An aspartate at the end of a helix, just ahead of a pair of glycines, marks one edge of this site on a LuxR family transcriptional regulator from Methylophilaceae. Beyond the glycine loop lies a helical surface rich in leucine.

Target sequence: MNFLVSKNPALIDHFWSALQENGNAQLLPNFAELTWRGATSGKGLALIDTNVADFKGPAGLAHLKRTNPDIKILLLTEQLSPENELSALAAGAAGSCGPNLLPDKIRQILATVEDGGVWISSAALPQLLQRLKRWESNTQAEQNAKNHNGSDHHASMAGLTPREREIVNLVAKGDSNKIIARELNITDRTVKAHLSIIFQKLKVNDRLQLALLANRAMAE

Starting minibinder, 64 residues: SIRERVVSAFRRLARRARERGLDDNPNIKALRELIERALSRDGSDELFELLYKIIKQLWHQVNS

The two are predicted to dock like this:
């Protein structure tokens, strides 16, 4: 079952037929309806208009993915930037796209995501590849240890303080440093200091790598 | 294995890109280098899973 989450008639008109070509589709008025129905569907693709009033950004995505791990999430956003795209990917989205796409491009994006791929803009994809290259250089030593005695990945997570684990959980949910600071009643600067230590302990280079590591560990 | 799937999928992507005159695509070049490094350094399964998903995007792009 596929879903379109939007109240915008122009977006519905523009995207609806492409979703229906891929199978059964349901139009939902808000994000909360998707959370309810996603639990019963088990799998499919959700195209989410980020302008719906109850869309909570990366935190909402992370929650949806945890409760519906097989759902594929594509964000429809007017605010398409490399930073936002990589943040959505880290929160468990398969991709992001803008509202003004030709029908053939919409079909290409939907086919890619249904095939189990990701969809990342031409502006963001080089940045992702560069970050993955840095991640590979940093995790080689950790990976060698894991290969010798199993899940070193879990042992690294166990070395975090309670505060550090709270921050990792919030990063895994897709929360920004500003939101994390507010949730924990500390400063943005203090969050950054904790993240620097967490990066060293978990042998990751940046927030995207941390989010990928944390979400993989939680799924196991 | 995910490593075998990534290698096979990338070989198909690279061949198709060459057929379409797209072998100078900088994302394909960067992806090749990253896959080669990940293989030689026994990269994590998580990295190879994401590389596989990126290959699928590029596959759909070169065949469009």

The binder's third helix runs past that aspartate, target Asp115, and across the leucines, while its second helix meets target Leu129, Lys133 and Glu136. All structures and outcomes here come from computation, and none from measurement. Each step mutates the parent, meaning the best design so far.

## Step 1: positions 38 and 56

If Ala38 to Thr and Lys56 to His are applied to the binder, predicted binding falls sharply. Lys56 forms a salt bridge with target Asp115 and a hydrogen bond to its backbone. The shorter, mostly neutral histidine makes neither. Position 38 only grazes target Glu136 before and after, so losing the lysine is the likelier cause. The parent stays.

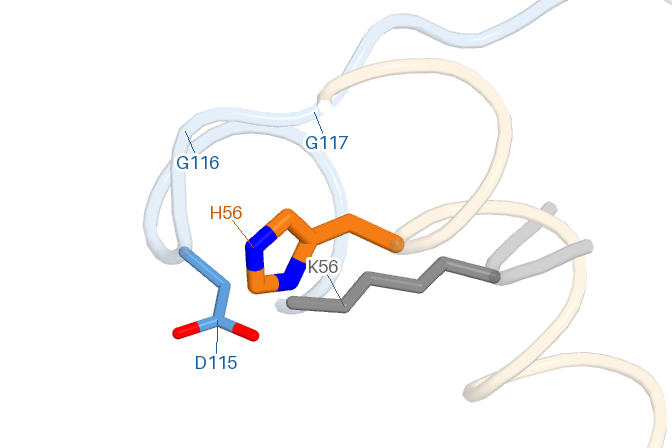
Lys56 to His, with the old side chain gray, the new one orange, and target Asp115, Gly116 and Gly117 blue. Each close-up shows one of several predicted models, with close polar atoms joined by dashes; only those that persist from model to model count as bonds in the text.

## Step 2: positions 31 and 53

The binder with Leu31 to Phe and Lys53 to Trp is predicted to be far weaker than the parent and is dropped. In the parent, Leu31 brushes target Leu129, while Lys53 lies against target Gly117 and Val118, pairing its backbone with the valine's. The variant cannot be placed reliably, so crowding by the aromatic rings is only a guess.

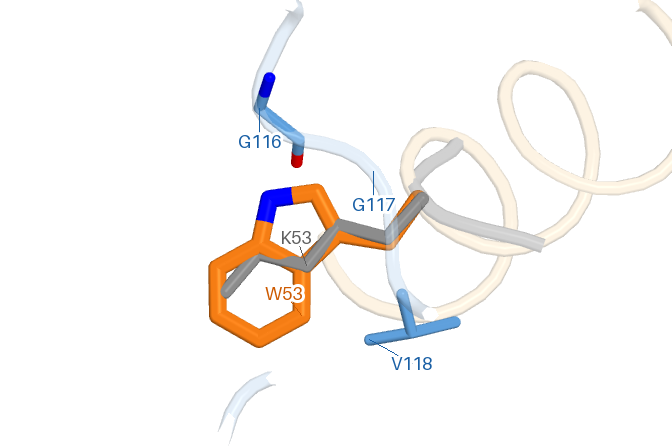
Lys53 to Trp near target Gly116, Gly117 and Val118, with the variant overlaid on the parent's pose.

## Step 3: positions 33 and 53

Glu33 to Phe with Lys53 to Arg is computed to reduce affinity. Phe33 rests against target Lys133 but cannot replace the glutamate's salt bridge to it. Arg53 preserves the lysine's contacts and adds a hydrogen bond to the backbone of target Gly116. The lost charge pair may outweigh that addition, and neither mutation is kept.

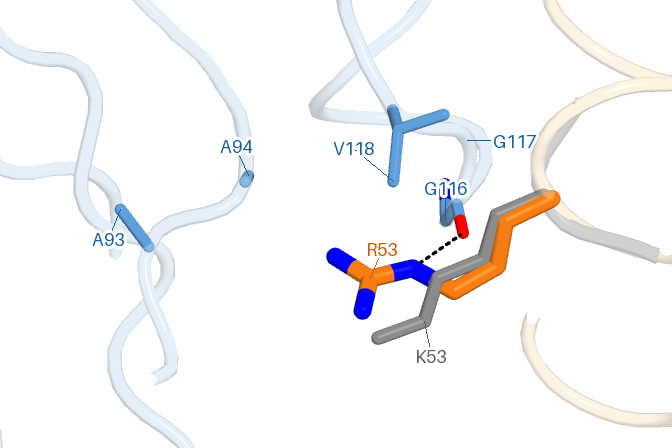
Lys53 to Arg near target Gly116, Gly117 and Val118, with the parent overlaid on the new pose.

## Step 4: positions 34 and 41

For Leu34 to Ile and Arg41 to Met, the prediction is that binding stays about level. Ile34 retains target Leu132 and Lys133 and also reaches Leu129 and Glu136. Met41 adds target Thr139 to the arginine's partners, Glu136 and Gln140. Elsewhere, binder Glu49 gains a salt bridge to target Arg216, while binder Ile54 loses Leu129. Broader contact need not improve a design, and the parent remains.

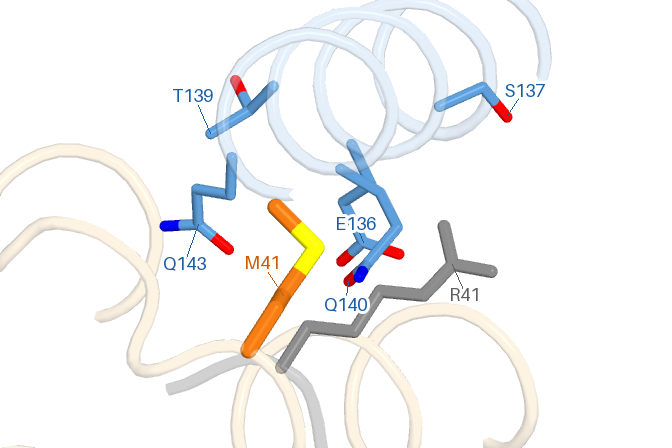
Arg41 to Met beside target Glu136, Thr139 and Gln140.

## Step 5: positions 38 and 60

If Ala38 to Tyr and His60 to Met are introduced, binding is expected to drop steeply. Tyr38 gains a hydrogen bond to the backbone of target Leu132, but Met60 gives up the histidine's hydrogen bond to target Asp115 and its contact with Ala111. Either that loss or the tyrosine's bulk could be responsible. Both mutations are discarded.

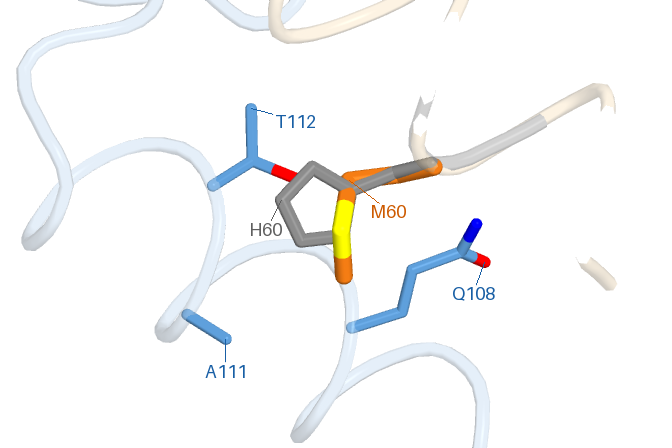
His60 to Met near target Gln108, Ala111 and Thr112, with the parent overlaid on the new pose.

## Step 6: positions 54 and 56

A binder carrying Ile54 to Leu and Lys56 to Ser is modelled as much weaker than the parent, which stays. Ile54 normally fits against target Leu128 and Leu129, and Lys56 pairs with Asp115. The variant has no dependable pose to inspect. Serine lacks lysine's reach and charge, echoing step 1, although the altered branching at 54 may also matter.

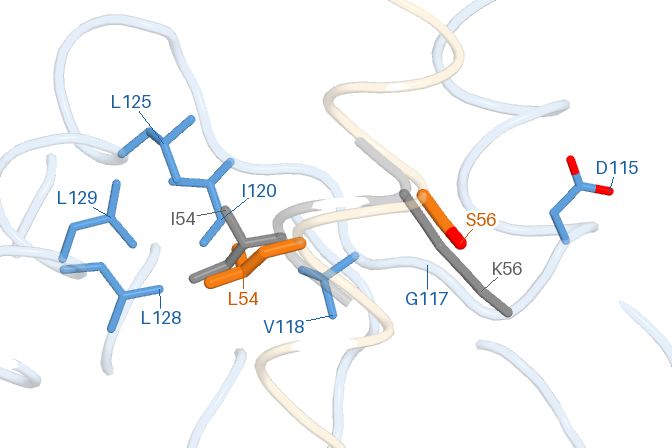
Ile54 to Leu and Lys56 to Ser, with target Asp115, Leu125, Leu128 and Leu129.

## Step 7: positions 47 and 61

Leu47 to Glu with Gln61 to Asn is classed as strongly reducing predicted affinity. Leu47 nestles among target Leu132, Trp135 and Glu136. Glutamate forfeits that packing and brings a negative charge near Glu136, which probably repels it. Meanwhile, position 61 trades contact with target Trp119 for a hydrogen bond to Gln108. The pair is rejected.

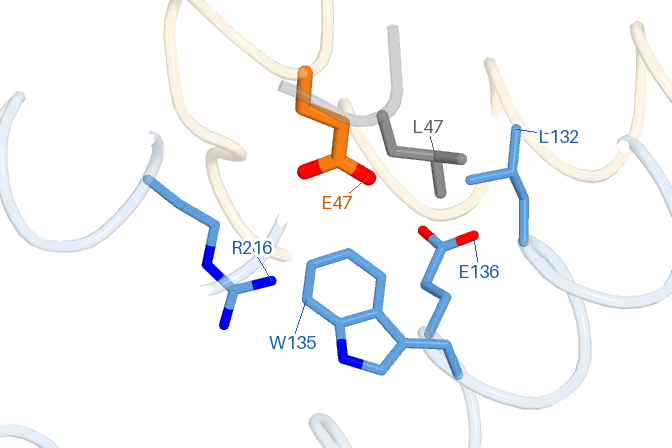
Leu47 to Glu among target Leu132, Trp135, Glu136 and Arg216.

## Step 8: positions 50 and 60

The call for Leu50 to Ala and His60 to Arg is that predicted binding is far down, so the parent stands. Ala50 still touches target Leu132, and Arg60 replaces the hydrogen bond to target Asp115 with a salt bridge. These contacts do not explain the drop. Alanine may leave a hydrophobic gap, or arginine may fit less well than the compact ring.

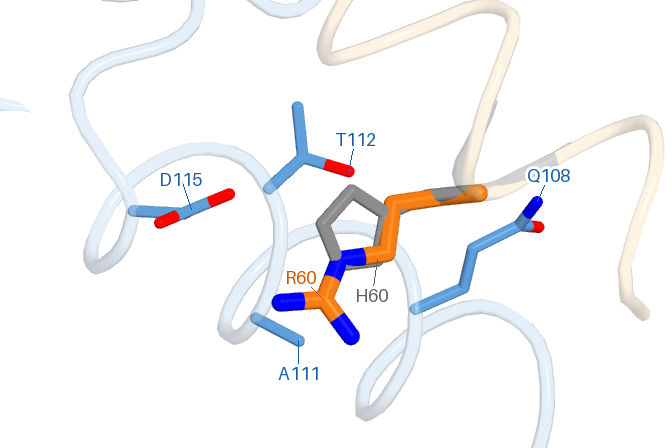
His60 to Arg beside target Gln108, Ala111, Thr112 and Asp115.

## Step 9: positions 31 and 50

If Leu31 to Lys and Leu50 to Val are made, modelled binding goes down. Lys31 reaches target Ser122, Leu125 and the backbone of Ile120, and Val50 keeps Leu132. However, the binder shifts: its Glu33 loses the salt bridge to target Lys133, its Leu34 leaves Leu132, and its Arg41 approaches the like-charged Lys133. The new contacts seem to come at the expense of existing ones, and the parent is retained.

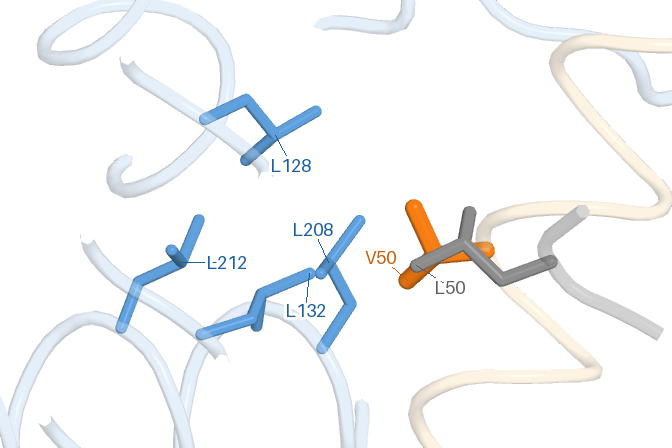
Leu50 to Val among target Leu128, Leu132, Leu208 and Leu212.

## Step 10: positions 46 and 54

With Glu46 to Arg and Ile54 to Thr, the binder is expected to be far weaker than the parent and is set aside. Its placement is uncertain, but the parent suggests two causes. Arginine reverses the charge that pairs with target Arg216, and threonine puts a hydroxyl where isoleucine meets target Leu128 and Leu129.

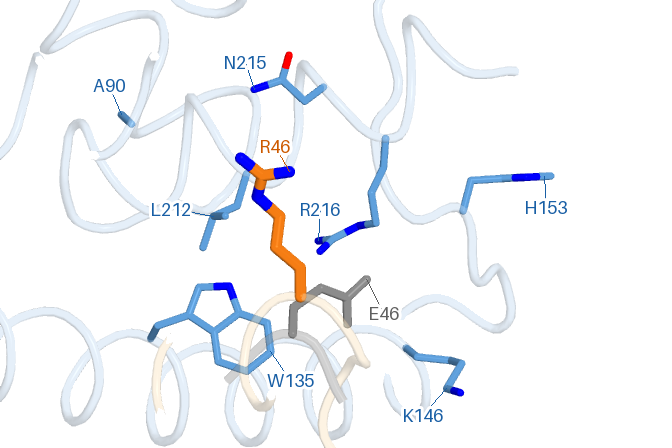
Glu46 to Arg near target Trp135, Leu212 and Arg216.

## Step 11: positions 30 and 50

Ala30 to Glu with Leu50 to Met is computed to enhance affinity. Where alanine only skims target Leu129, Glu30 lies against it and forms a salt bridge with Lys133. The long, flexible Met50 keeps target Leu132 and extends to Leu89. Binder Arg37 also gains a salt bridge to target Glu136. Charge pairing and hydrophobic reach may both contribute, and this variant becomes the parent.

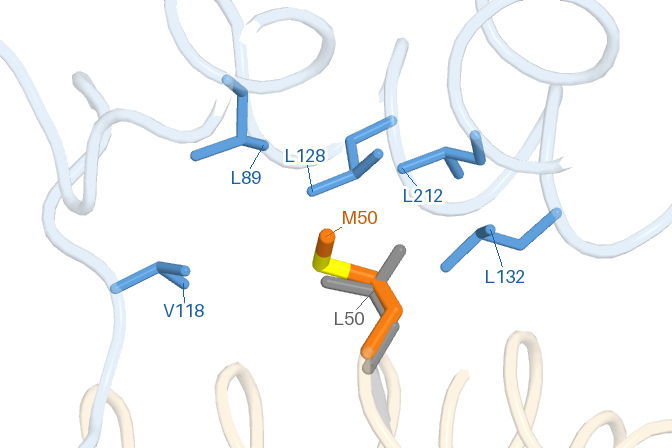
Leu50 to Met among target Leu89, Val118, Leu128, Leu132 and Leu212.

## Step 12: positions 41 and 60

For Arg41 to Leu and His60 to Leu, the prediction is that binding is sharply down. Leu41 keeps target Gln140 and adds Glu136, but Leu60 cannot hydrogen-bond to target Asp115, and binder Met50 loses Leu89. Since step 4 tolerates a nonpolar residue at 41, suspicion falls mainly on position 60. The parent is unchanged.

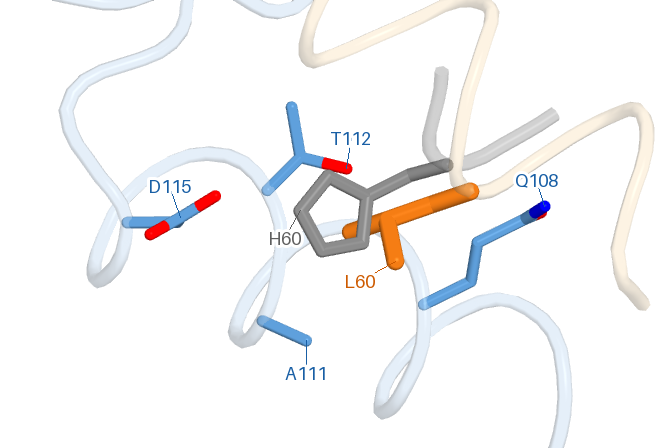
His60 to Leu beside target Gln108, Ala111, Thr112 and Asp115.

## Step 13: positions 57 and 60

If Gln57 to Ile and His60 to Leu are applied, predicted binding falls a long way, and neither is adopted. In the parent, Gln57 lies along target Val118, Trp119 and Ile120 and hydrogen-bonds to the Ile120 backbone. No trustworthy pose emerges for the variant, but neither replacement side chain can form hydrogen bonds, a plausible reason for the decline.

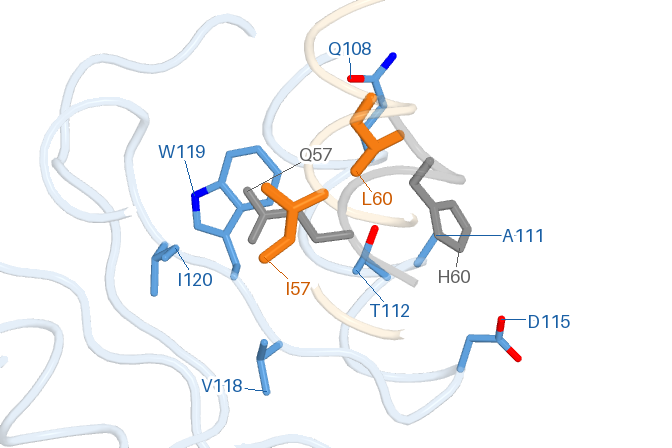
Gln57 to Ile and His60 to Leu, with target Asp115, Val118, Trp119 and Ile120.

## Step 14: positions 43 and 44

The binder with Gly43 to Gln and Ser44 to Pro is predicted to be stronger than the parent and replaces it. The old loop residues hardly engage the target. Gln43 now meets target Thr139 and hydrogen-bonds to the Glu136 backbone, while Pro44 sits against target Trp135 and may stiffen the loop. Binder Asp42, Glu46 and Met50 gain target Gln143, Leu213 and Leu212, respectively. Together these gains appear to outweigh the loss of binder Glu33's salt bridge.

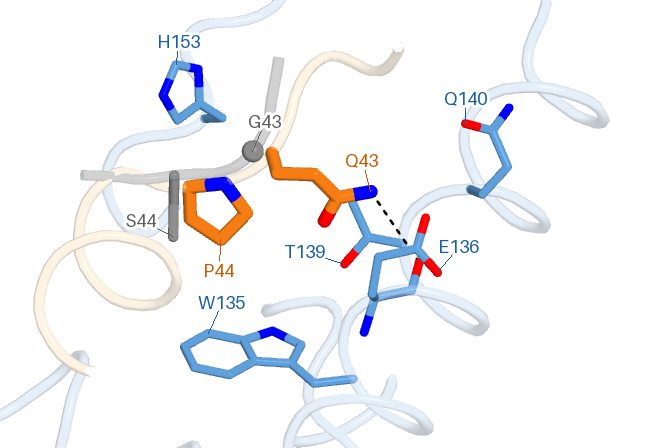
Gly43 to Gln and Ser44 to Pro beside target Trp135, Glu136 and Thr139.

## Step 15: positions 34 and 38

Leu34 to Tyr with Ala38 to Pro is classed as greatly reducing predicted affinity. Leu34 touches target Leu132, Lys133 and Glu136, whereas tyrosine keeps only Lys133. Pro38 makes no lasting contact and, lacking a backbone amide hydrogen, may distort the second helix. Binder Gln43 also loses its hydrogen bond to Glu136. The parent stays.

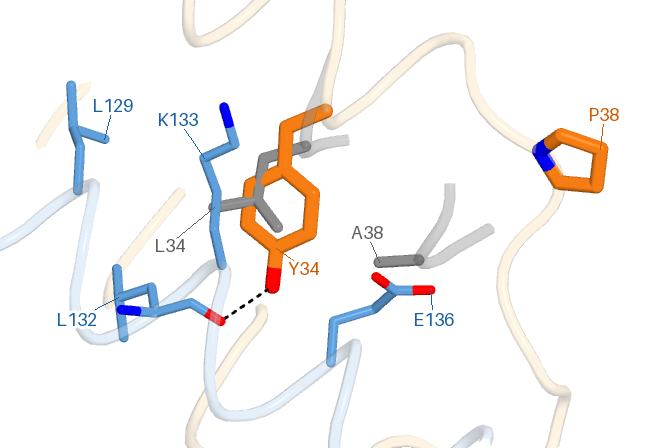
Leu34 to Tyr and Ala38 to Pro near target Leu129, Leu132, Lys133 and Glu136.

## What the target wants

The best design is the one from step 14, which carries Ala30 to Glu, Gly43 to Gln, Ser44 to Pro and Leu50 to Met. It is predicted to bind far better than the start, with a confidently modelled interface.

Final sequence: SIRERVVSAFRRLARRARERGLDDNPNIKELRELIERALSRDQPDELFEMLYKIIKQLWHQVNS

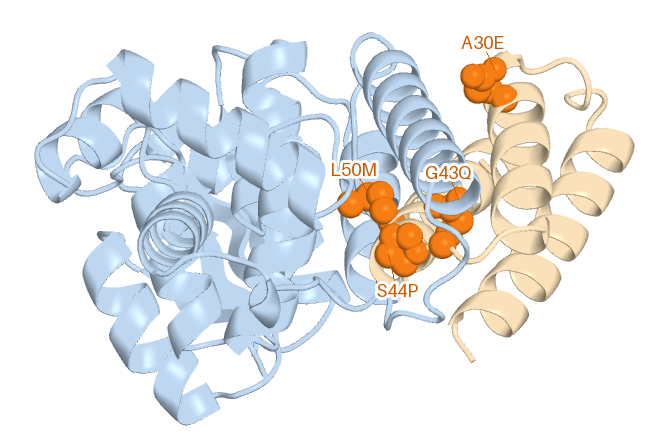
The whole final complex, with the target pale blue, the binder pale orange and the side chains that differ from the start as orange spheres.

Because mutations come in pairs, preferences at single positions remain inferences. The predictions favor a hydrophobic centre, with binder Leu34, Leu47, Met50 and Ile54 covering the surface around target Leu128, Leu129, Leu132 and Trp135. At position 50, a long side chain appears preferable to a short one.

Around this centre, they favor matched polar groups. Binder Lys56 and His60 engage target Asp115, while the Gln57 side chain and Lys53 backbone bond to the backbone of the target's loop. Binder Glu30 pairs with target Lys133, Arg37 with target Glu136, and Glu46 and Glu49 with target Arg216. Glutamine and proline at binder positions 43 and 44 extend the interface over target Trp135 and Thr139.

The predictions argue against replacing Lys56 or His60, placing polar side chains at 47 or 54, or reversing the charge at 46. Designs with large aromatics at 34 or 53, or with threonine, tyrosine or proline in place of Ala38, also fare poorly.